# Fitting a minibinder to an AraC family regulator

This site on an AraC family transcriptional regulator from an unclassified Chitinophaga posed a mixed chemical problem: apolar helical surfaces, scattered charges and the backbone of a short strand all had to be accommodated by one small protein. The structures and outcomes that follow are computed expectations, and real binding may differ.

Target sequence: MQHFLPYYTILPPFARKMADRVATSLTSFPIRLSAPGLHYIDRLLNCTYTGSLRSMYIDARIMDTMTEVLSIAEGSAKREIQLTDEETSRILQIRKLLGENLHKHYRIKDLSRMVYINEYKLKRGFQQVVGASIFDYQLNRRMQEAQMHLSNTEMSLEEIAEATGYQYLSSFISAFRHHFGLTPSVFRKQWRR

Starting 63-residue binder: SFNPGNILTIIIEGKIILINLEELFKKVEEKAKKKEPLTDEELKEVFLVLFAILSEAEKRAKQ

Backbone model:
Amino acid sequence: MQHFLPYYTILPPFARKMADRVATSLTSFPIRLSAPGLHYIDRLLNCTYTGSLRSMYIDARIMDTMTEVLSIAEGSAKREIQLTDEETSRILQIRKLLGENLHKHYRIKDLSRMVYINEYKLKRGFQQVVGASIFDYQLNRRMQEAQMHLSNTEMSLEEIAEATGYQYLSSFISAFRHHFGLTPSVFRKQWRR
Amino acid sequence: SFNPGNILTIIIEGKIILINLEELFKKVEEKAKKKEPLTDEELKEVFLVLFAILSEAEKRAKQ
Repeated sequence: MQHFLPYYTILPPFARKMADRVATSLTSFPIRLSAPGLHYIDRLLNCTYTGSLRSMYIDARIMDTMTEVLSIAEGSAKREIQLTDEETSRILQIRKLLGENLHKHYRIKDLSRMVYINEYKLKRGFQQVVGASIFDYQLNRRMQEAQMHLSNTEMSLEEIAEATGYQYLSSFISAFRHHFGLTPSVFRKQWRR
Repeated sequence: SFNPGNILTIIIEGKIILINLEELFKKVEEKAKKKEPLTDEELKEVFLVLFAILSEAEKRAKQ
């Protein structure tokens, strides 16, 4: 007989709080996990413990992970730069600009001038507010657009590359594989059914 | 329409895994109220979410 584990009730507020503090773009970009892998999770779930002892074991593993996240998040919070509400708003305007103009190339110097925030503060602030560098954000948005085209249209890979701002198909394929871990062709096969 | 604040996309061991965070958290809350354990699939999603948060926290700490 298995009973409710008390630590499960704190997970949703914990996850939301941590996403707000350390990974504001938790759902905006794919997250590549290298370790621990799926094998670790499978071994944990297939432990030899049963009943309440299994519940206690799994609960302890959840608490271990939550504690580690809290420890790192507290260190990261002490290193955050101070942004006014106005500066935060201007950074979000840059995010919108980049997301709406995937084919354009913006230099940090030009963005800095547009929002009256020096380059250092803009780089740090954008990372803090958006959860990615300016370059990675634009790359991520291009890859999200490519994913939409692969899943929802019959566009060729060459057409998708052009539509998402890539001059060469090879550059698009390389960026897509780096970002998603799969080639565009393999991705389309898995997501079009 | 696209809702990036709700779907966590994880790339792990050459696979793509999608987790609806709001639905997962709702299931956890419902089972907590009913005093029911999570299924192994739900637990796997919980650990994947926690690992994703940890990964992003570690990335932010190295900046």

The binder laid its first strand against target Ile31 to Leu33 and its second helix across the target's helices. Each mutant was made from the best design so far, called the template.

## The second helix

With I53M, the modelled interface improved. Methionine kept isoleucine's contacts with target Ala15, Leu26 and Val69 but gave up the one with Met18. Its flexibility may have suited this apolar patch, though the contacts alone did not explain the gain. This mutant became the template.

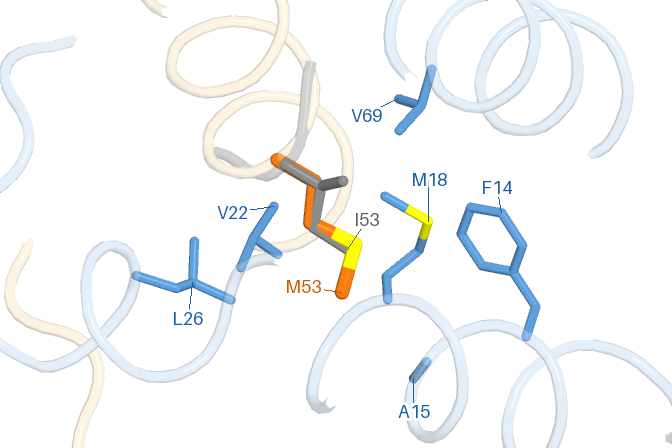
I53M, with the old side chain gray, the new one orange, and target residues including Ala15, Leu26 and Val69 blue. Here and below, any dashes link polar atoms that lie close in one sampled model; the text goes by what most predictions agree on, which may be fewer bonds.

L48Y left predicted affinity essentially unchanged. Tyrosine retained leucine's contact with target Ile41 and added Leu38, but binder Phe47 lost target Ile58, possibly offsetting the addition. Leucine stayed.

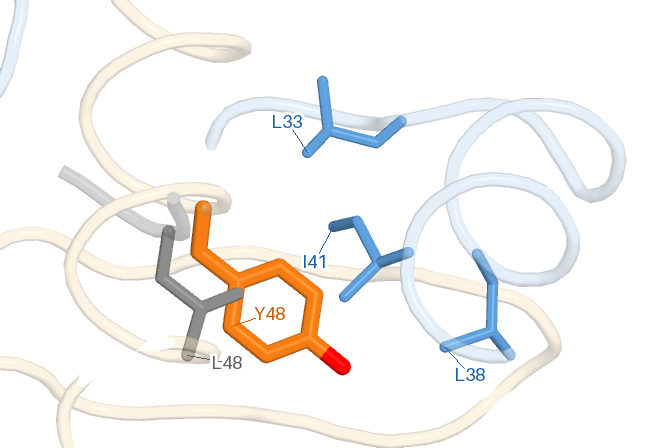
L48Y beside target Leu33, Leu38 and Ile41.

F51Y/E58M was computed to be favorable. Tyrosine preserved the ring's packing against target Tyr40, Ile41 and Thr65, exchanging Gly37 for Pro36. Methionine only grazed target Ile72, but it removed a negative charge beside target Glu68. Relief of that repulsion was plausible, although neither substitution was tested alone. Both entered the template.

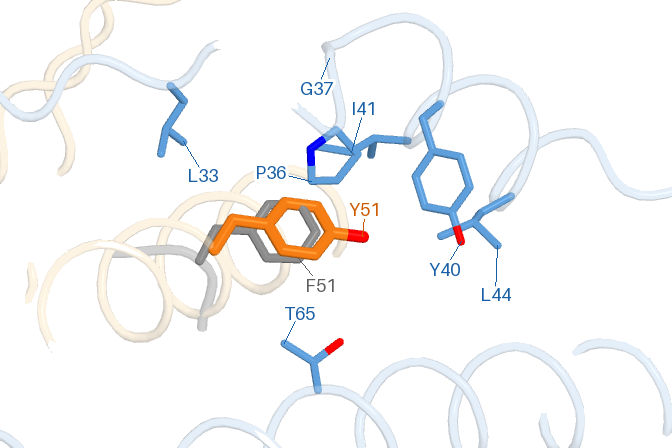
F51Y among target Pro36, Tyr40, Ile41 and Thr65.

## Packing along the strands and helices

I12L/F25G/Q63D made the modelled interface deteriorate sharply. Binder Leu12 kept target Leu33 and Leu38 but lost Gly37. Glycine gave up phenylalanine's packing against target Leu11 and Ala15, and aspartate lost glutamine's hydrogen bond to target Gln127. The cost could not be apportioned among the three, and none was retained.

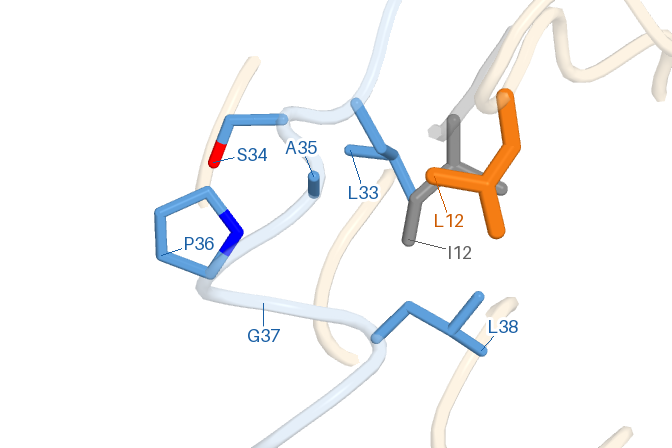
I12L against the target segment from Leu33 to Leu38.

For I16Q/A57I, predicted affinity was much lower. Binder Ile16 had rested on target Leu182 and Trp191, whereas glutamine merely brushed Phe180 and Leu182. Binder Ile57 added target Val22 and Ala73 to alanine's contact with Ile72. A polar amide on an apolar surface, crowding along the helix, or both could have been responsible.

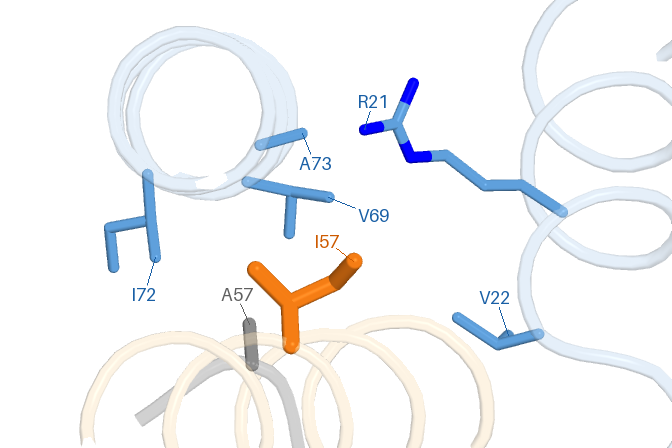
A57I near target Val22, Ile72 and Ala73.

The predicted effect of Y51I was negative. Isoleucine touched target Leu33 and Ile41 but no longer reached Pro36, Tyr40 or Thr65, and binder Glu13 lost its hydrogen bond to the backbone of target Leu38. A broad aromatic ring apparently spanned this pocket better than a compact branched chain.

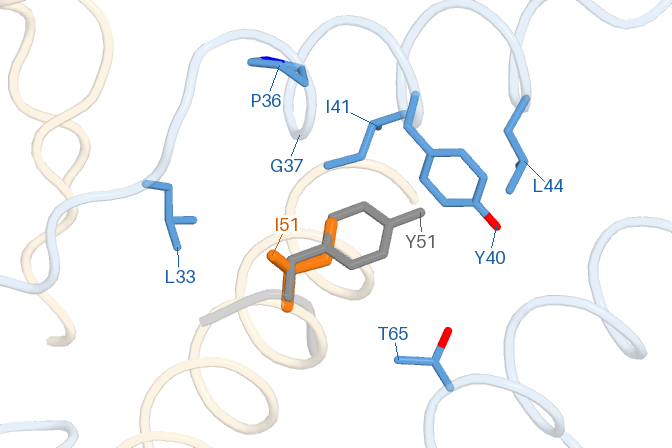
Y51I with target Leu33, Tyr40, Ile41 and Thr65.

L50T was computed to be strongly unfavorable. Threonine maintained leucine's contacts with target Thr65 and Met66 but lost Ile62, while binder Glu13 again let go of target Leu38. In this template, the shorter, more polar side chain may have left apolar surface poorly covered.

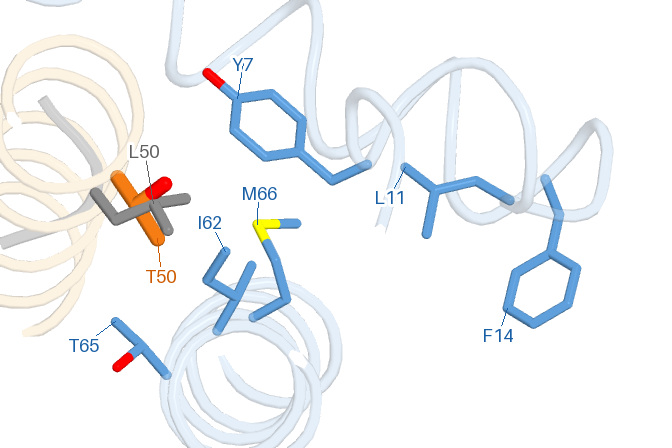
L50T facing target Ile62, Thr65 and Met66.

I11T/P37Y lowered predicted affinity. Threonine preserved the backbone hydrogen bonds to target Ile31 and Leu33 but lost isoleucine's packing against Pro30 and Arg32. Where proline had only skimmed target Tyr8, binder Tyr37 gained hydrogen bonds to target Tyr8 and Ser55 and a contact with Phe4. Lost strand packing may have outweighed these gains, or removing proline may have loosened the loop.

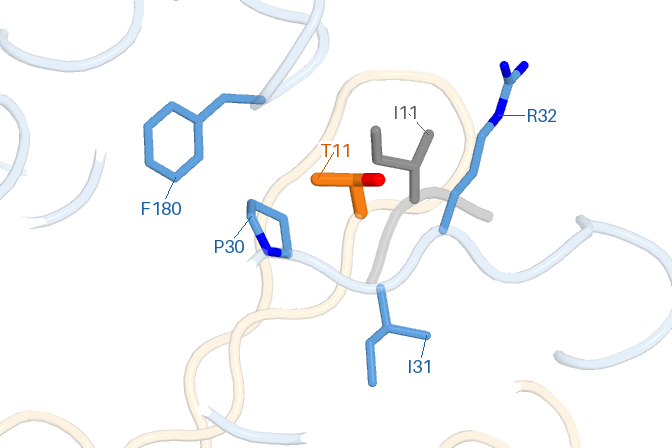
I11T alongside target Pro30, Ile31, Arg32 and Phe180.

I10H/E29K had a strongly negative predicted effect, and the binder could no longer be placed reliably. In the template, Ile10 had touched target Leu33, and binder Glu29 had formed a salt bridge with target Arg16. Polar histidine in an apolar contact and lysine facing arginine were both plausible liabilities.

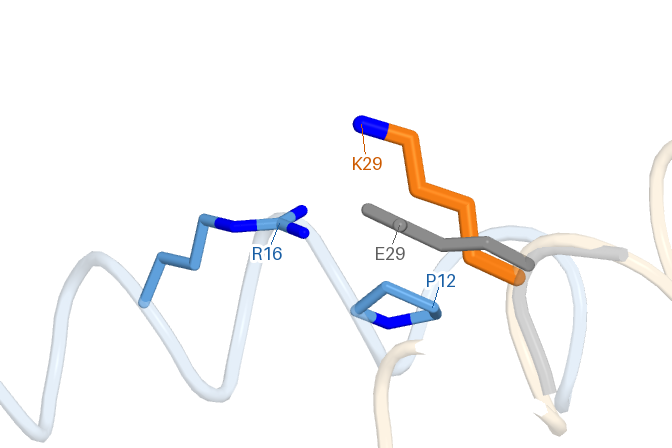
E29K, laid onto the template's pose, near target Pro12 and Arg16.

I10V was computed to be roughly neutral and was not kept. Valine contacted target Leu33 as isoleucine had, suggesting that the extra carbon mattered little.

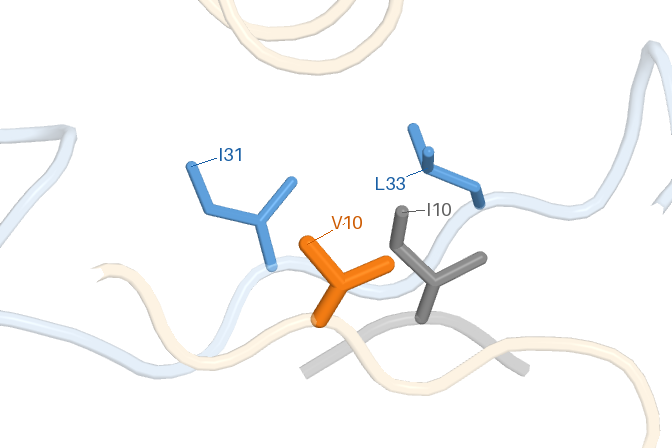
I10V next to target Ile31 and Leu33.

## The second helix and its charged margins

With E13K/Y51A/A61I, the modelled interface deteriorated markedly. Lysine touched target Ala35 in place of glutamate's hydrogen bond to Leu38, and alanine exchanged all the tyrosine's contacts for target Leu33. Binder Ile61 packed against target Ile72, Ser76 and Arg79 but lost a backbone hydrogen bond to that arginine. The result was consistent with a preference for a ring at position 51, without isolating it.

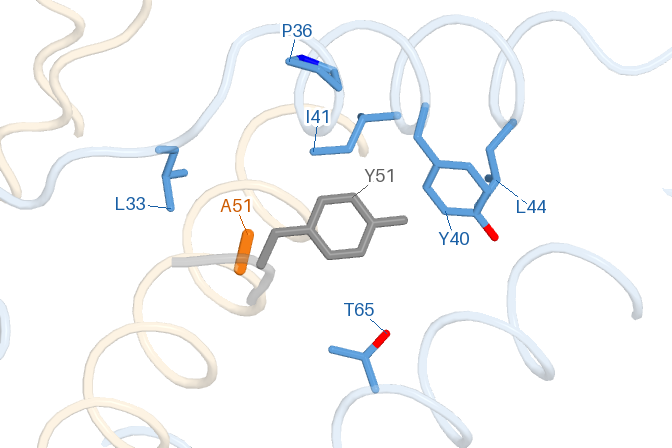
Y51A amid target Leu33, Pro36, Tyr40 and Ile41.

Predicted affinity was far lower for L48F/S55A/A57R, which yielded no trustworthy complex. Binder Leu48 had contacted target Ile41, binder Ser55 had lightly touched the target strand, and binder Ala57 had sat against target Ile72. Since the isoleucine mutant at 57 had also fared badly, limited room there was a reasonable guess, though both carried other substitutions.

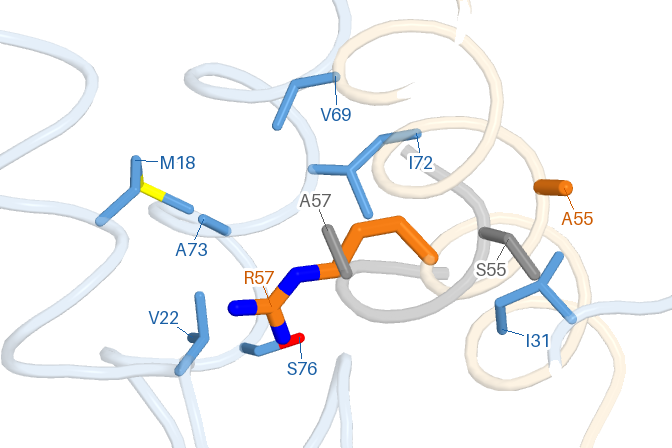
A57R and S55A with target Val22, Ile31, Val69 and Ile72.

E56R was computed to be unfavorable. Glutamate had lain against target Leu26 and Ile31; arginine kept Ile31, traded Leu26 for Phe29 and hydrogen-bonded to the backbone of target Ser25. These contacts offered no clear reason why the charge reversal was costly.

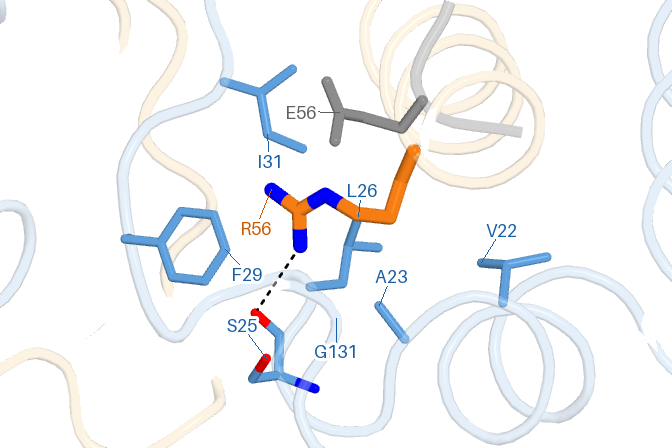
E56R near target Ser25, Leu26, Phe29 and Ile31.

For D40M, the predicted effect was negative. Methionine replaced a salt bridge to target Arg54 with packing against target Leu45. Charge pairing was probably worth more at this end of the helix than another apolar contact.

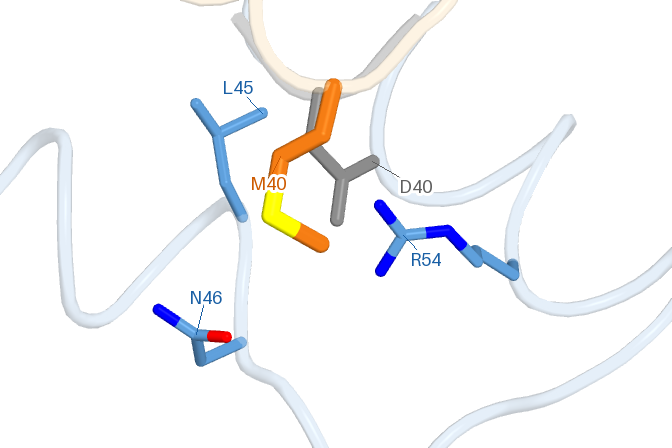
D40M beside target Leu45, Asn46 and Arg54.

## The first strand, amino-terminal loop and helices

I12W/A32N gave lower predicted affinity. Tryptophan retained target Leu38 but exchanged Leu33 and Gly37 for Ala35, while asparagine lost alanine's contact with target Thr9. The indole may have been too bulky for isoleucine's niche, although either substitution could have contributed.

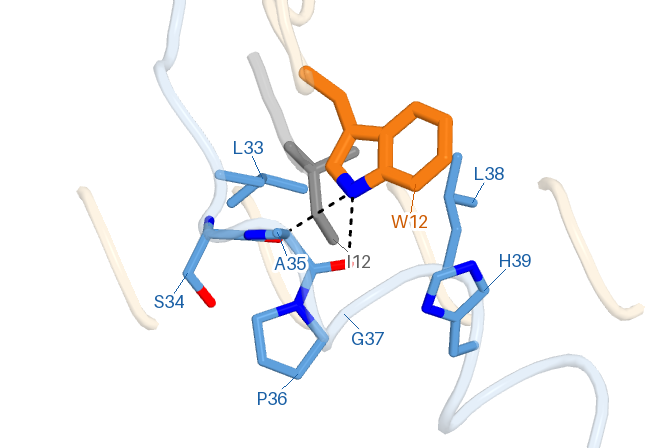
I12W along the target segment from Leu33 to His39.

After L8N, the modelled interface deteriorated severely. Leucine had packed against target Leu26 and Ile31. Asparagine lost the latter while forming hydrogen bonds to the backbone of target Leu26 and Thr27. Those bonds presumably failed to repay the lost packing and the cost of stripping water from an amide.

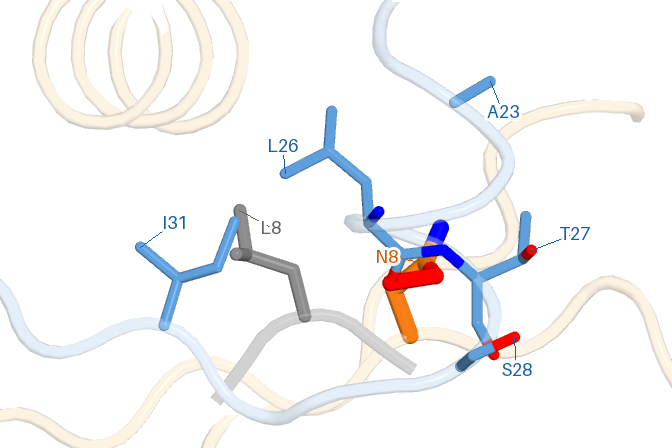
L8N by target Leu26, Thr27 and Ile31.

I12H/K44D/E56F was computed to be highly unfavorable, leaving the binder's position too uncertain to read new contacts. Binder Lys44 had formed a salt bridge with target Asp42, which aspartate would tend to repel. Histidine also brought polarity to the contact with target Leu33 and Leu38, and phenylalanine added bulk near target Leu26 and Ile31. Any of these might have mattered.

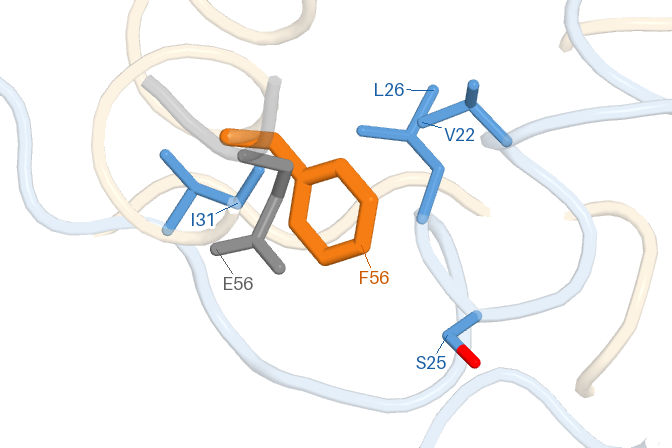
E56F with target Val22, Ser25, Leu26 and Ile31.

G5D/F25G/L50T raised predicted affinity, and all three were carried forward. Binder Gly5 had lacked a steady partner, whereas aspartate hydrogen-bonded to target Tyr137 and, through backbone, to Thr27. Neighboring binder Pro4 engaged target Arg141 and Gln144. Binder Gly25 gave up target Leu11 and Ala15 for faint contact with His3 and Phe4, and binder Thr50 again lost target Ile62.

L50T had been costly alone, and F25G had appeared in an unsuccessful mutant, so context evidently mattered. The new loop contacts may have compensated, or the target's amino-terminal segment may have repacked: its Phe4 now met binder Leu21 and Val49. No single substitution could be credited.

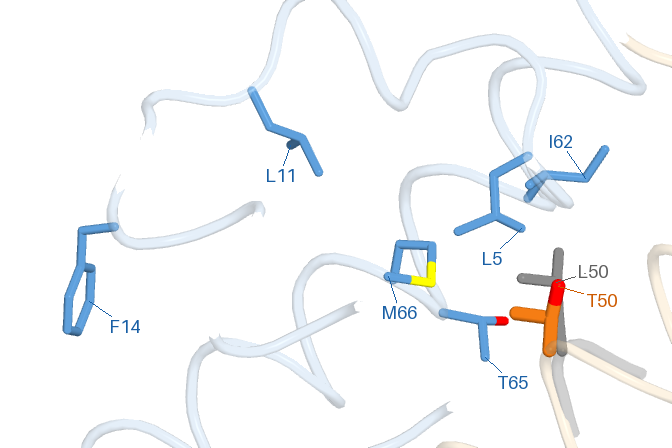
L50T with target Leu5, Ile62, Thr65 and Met66.

## The whole interface

This last mutant was the best overall, combining G5D/F25G/L50T/F51Y/I53M/E58M. Its interface was modelled with confidence and was greatly improved over the start.

Final sequence: SFNPDNILTIIIEGKIILINLEELGKKVEEKAKKKEPLTDEELKEVFLVTYAMLSEAMKRAKQ

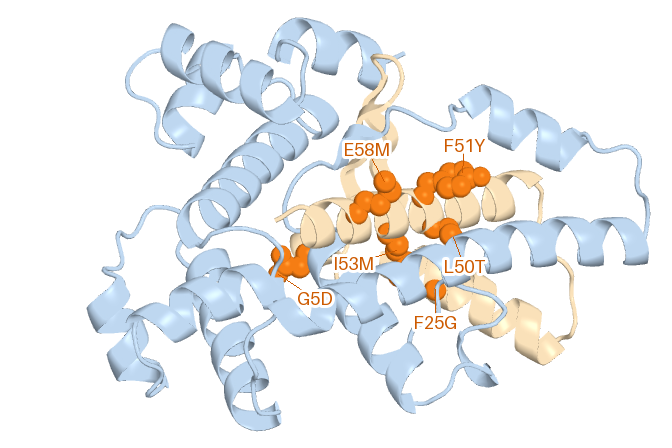
The final complex, with the target pale blue, the binder pale orange and substituted side chains as orange spheres.

The predictions favored a binder strand paired with target Ile31 to Leu33 and furnished with aliphatic side chains at binder positions 8, 10, 11 and 12, with Ile16 on the next strand. On the binder's second helix, they favored an aromatic ring at 51, methionine at 53 and aspartate at 40 opposite target Arg54. Less directly, they supported lysine at 44, a small residue at 57, an uncharged one at 58 and a hydrogen-bonding loop around Asp5. They generally disfavored polar replacements in the strands' apolar contacts and the loss of the second helix's salt bridges, and accepted threonine at 50 only together with G5D and F25G.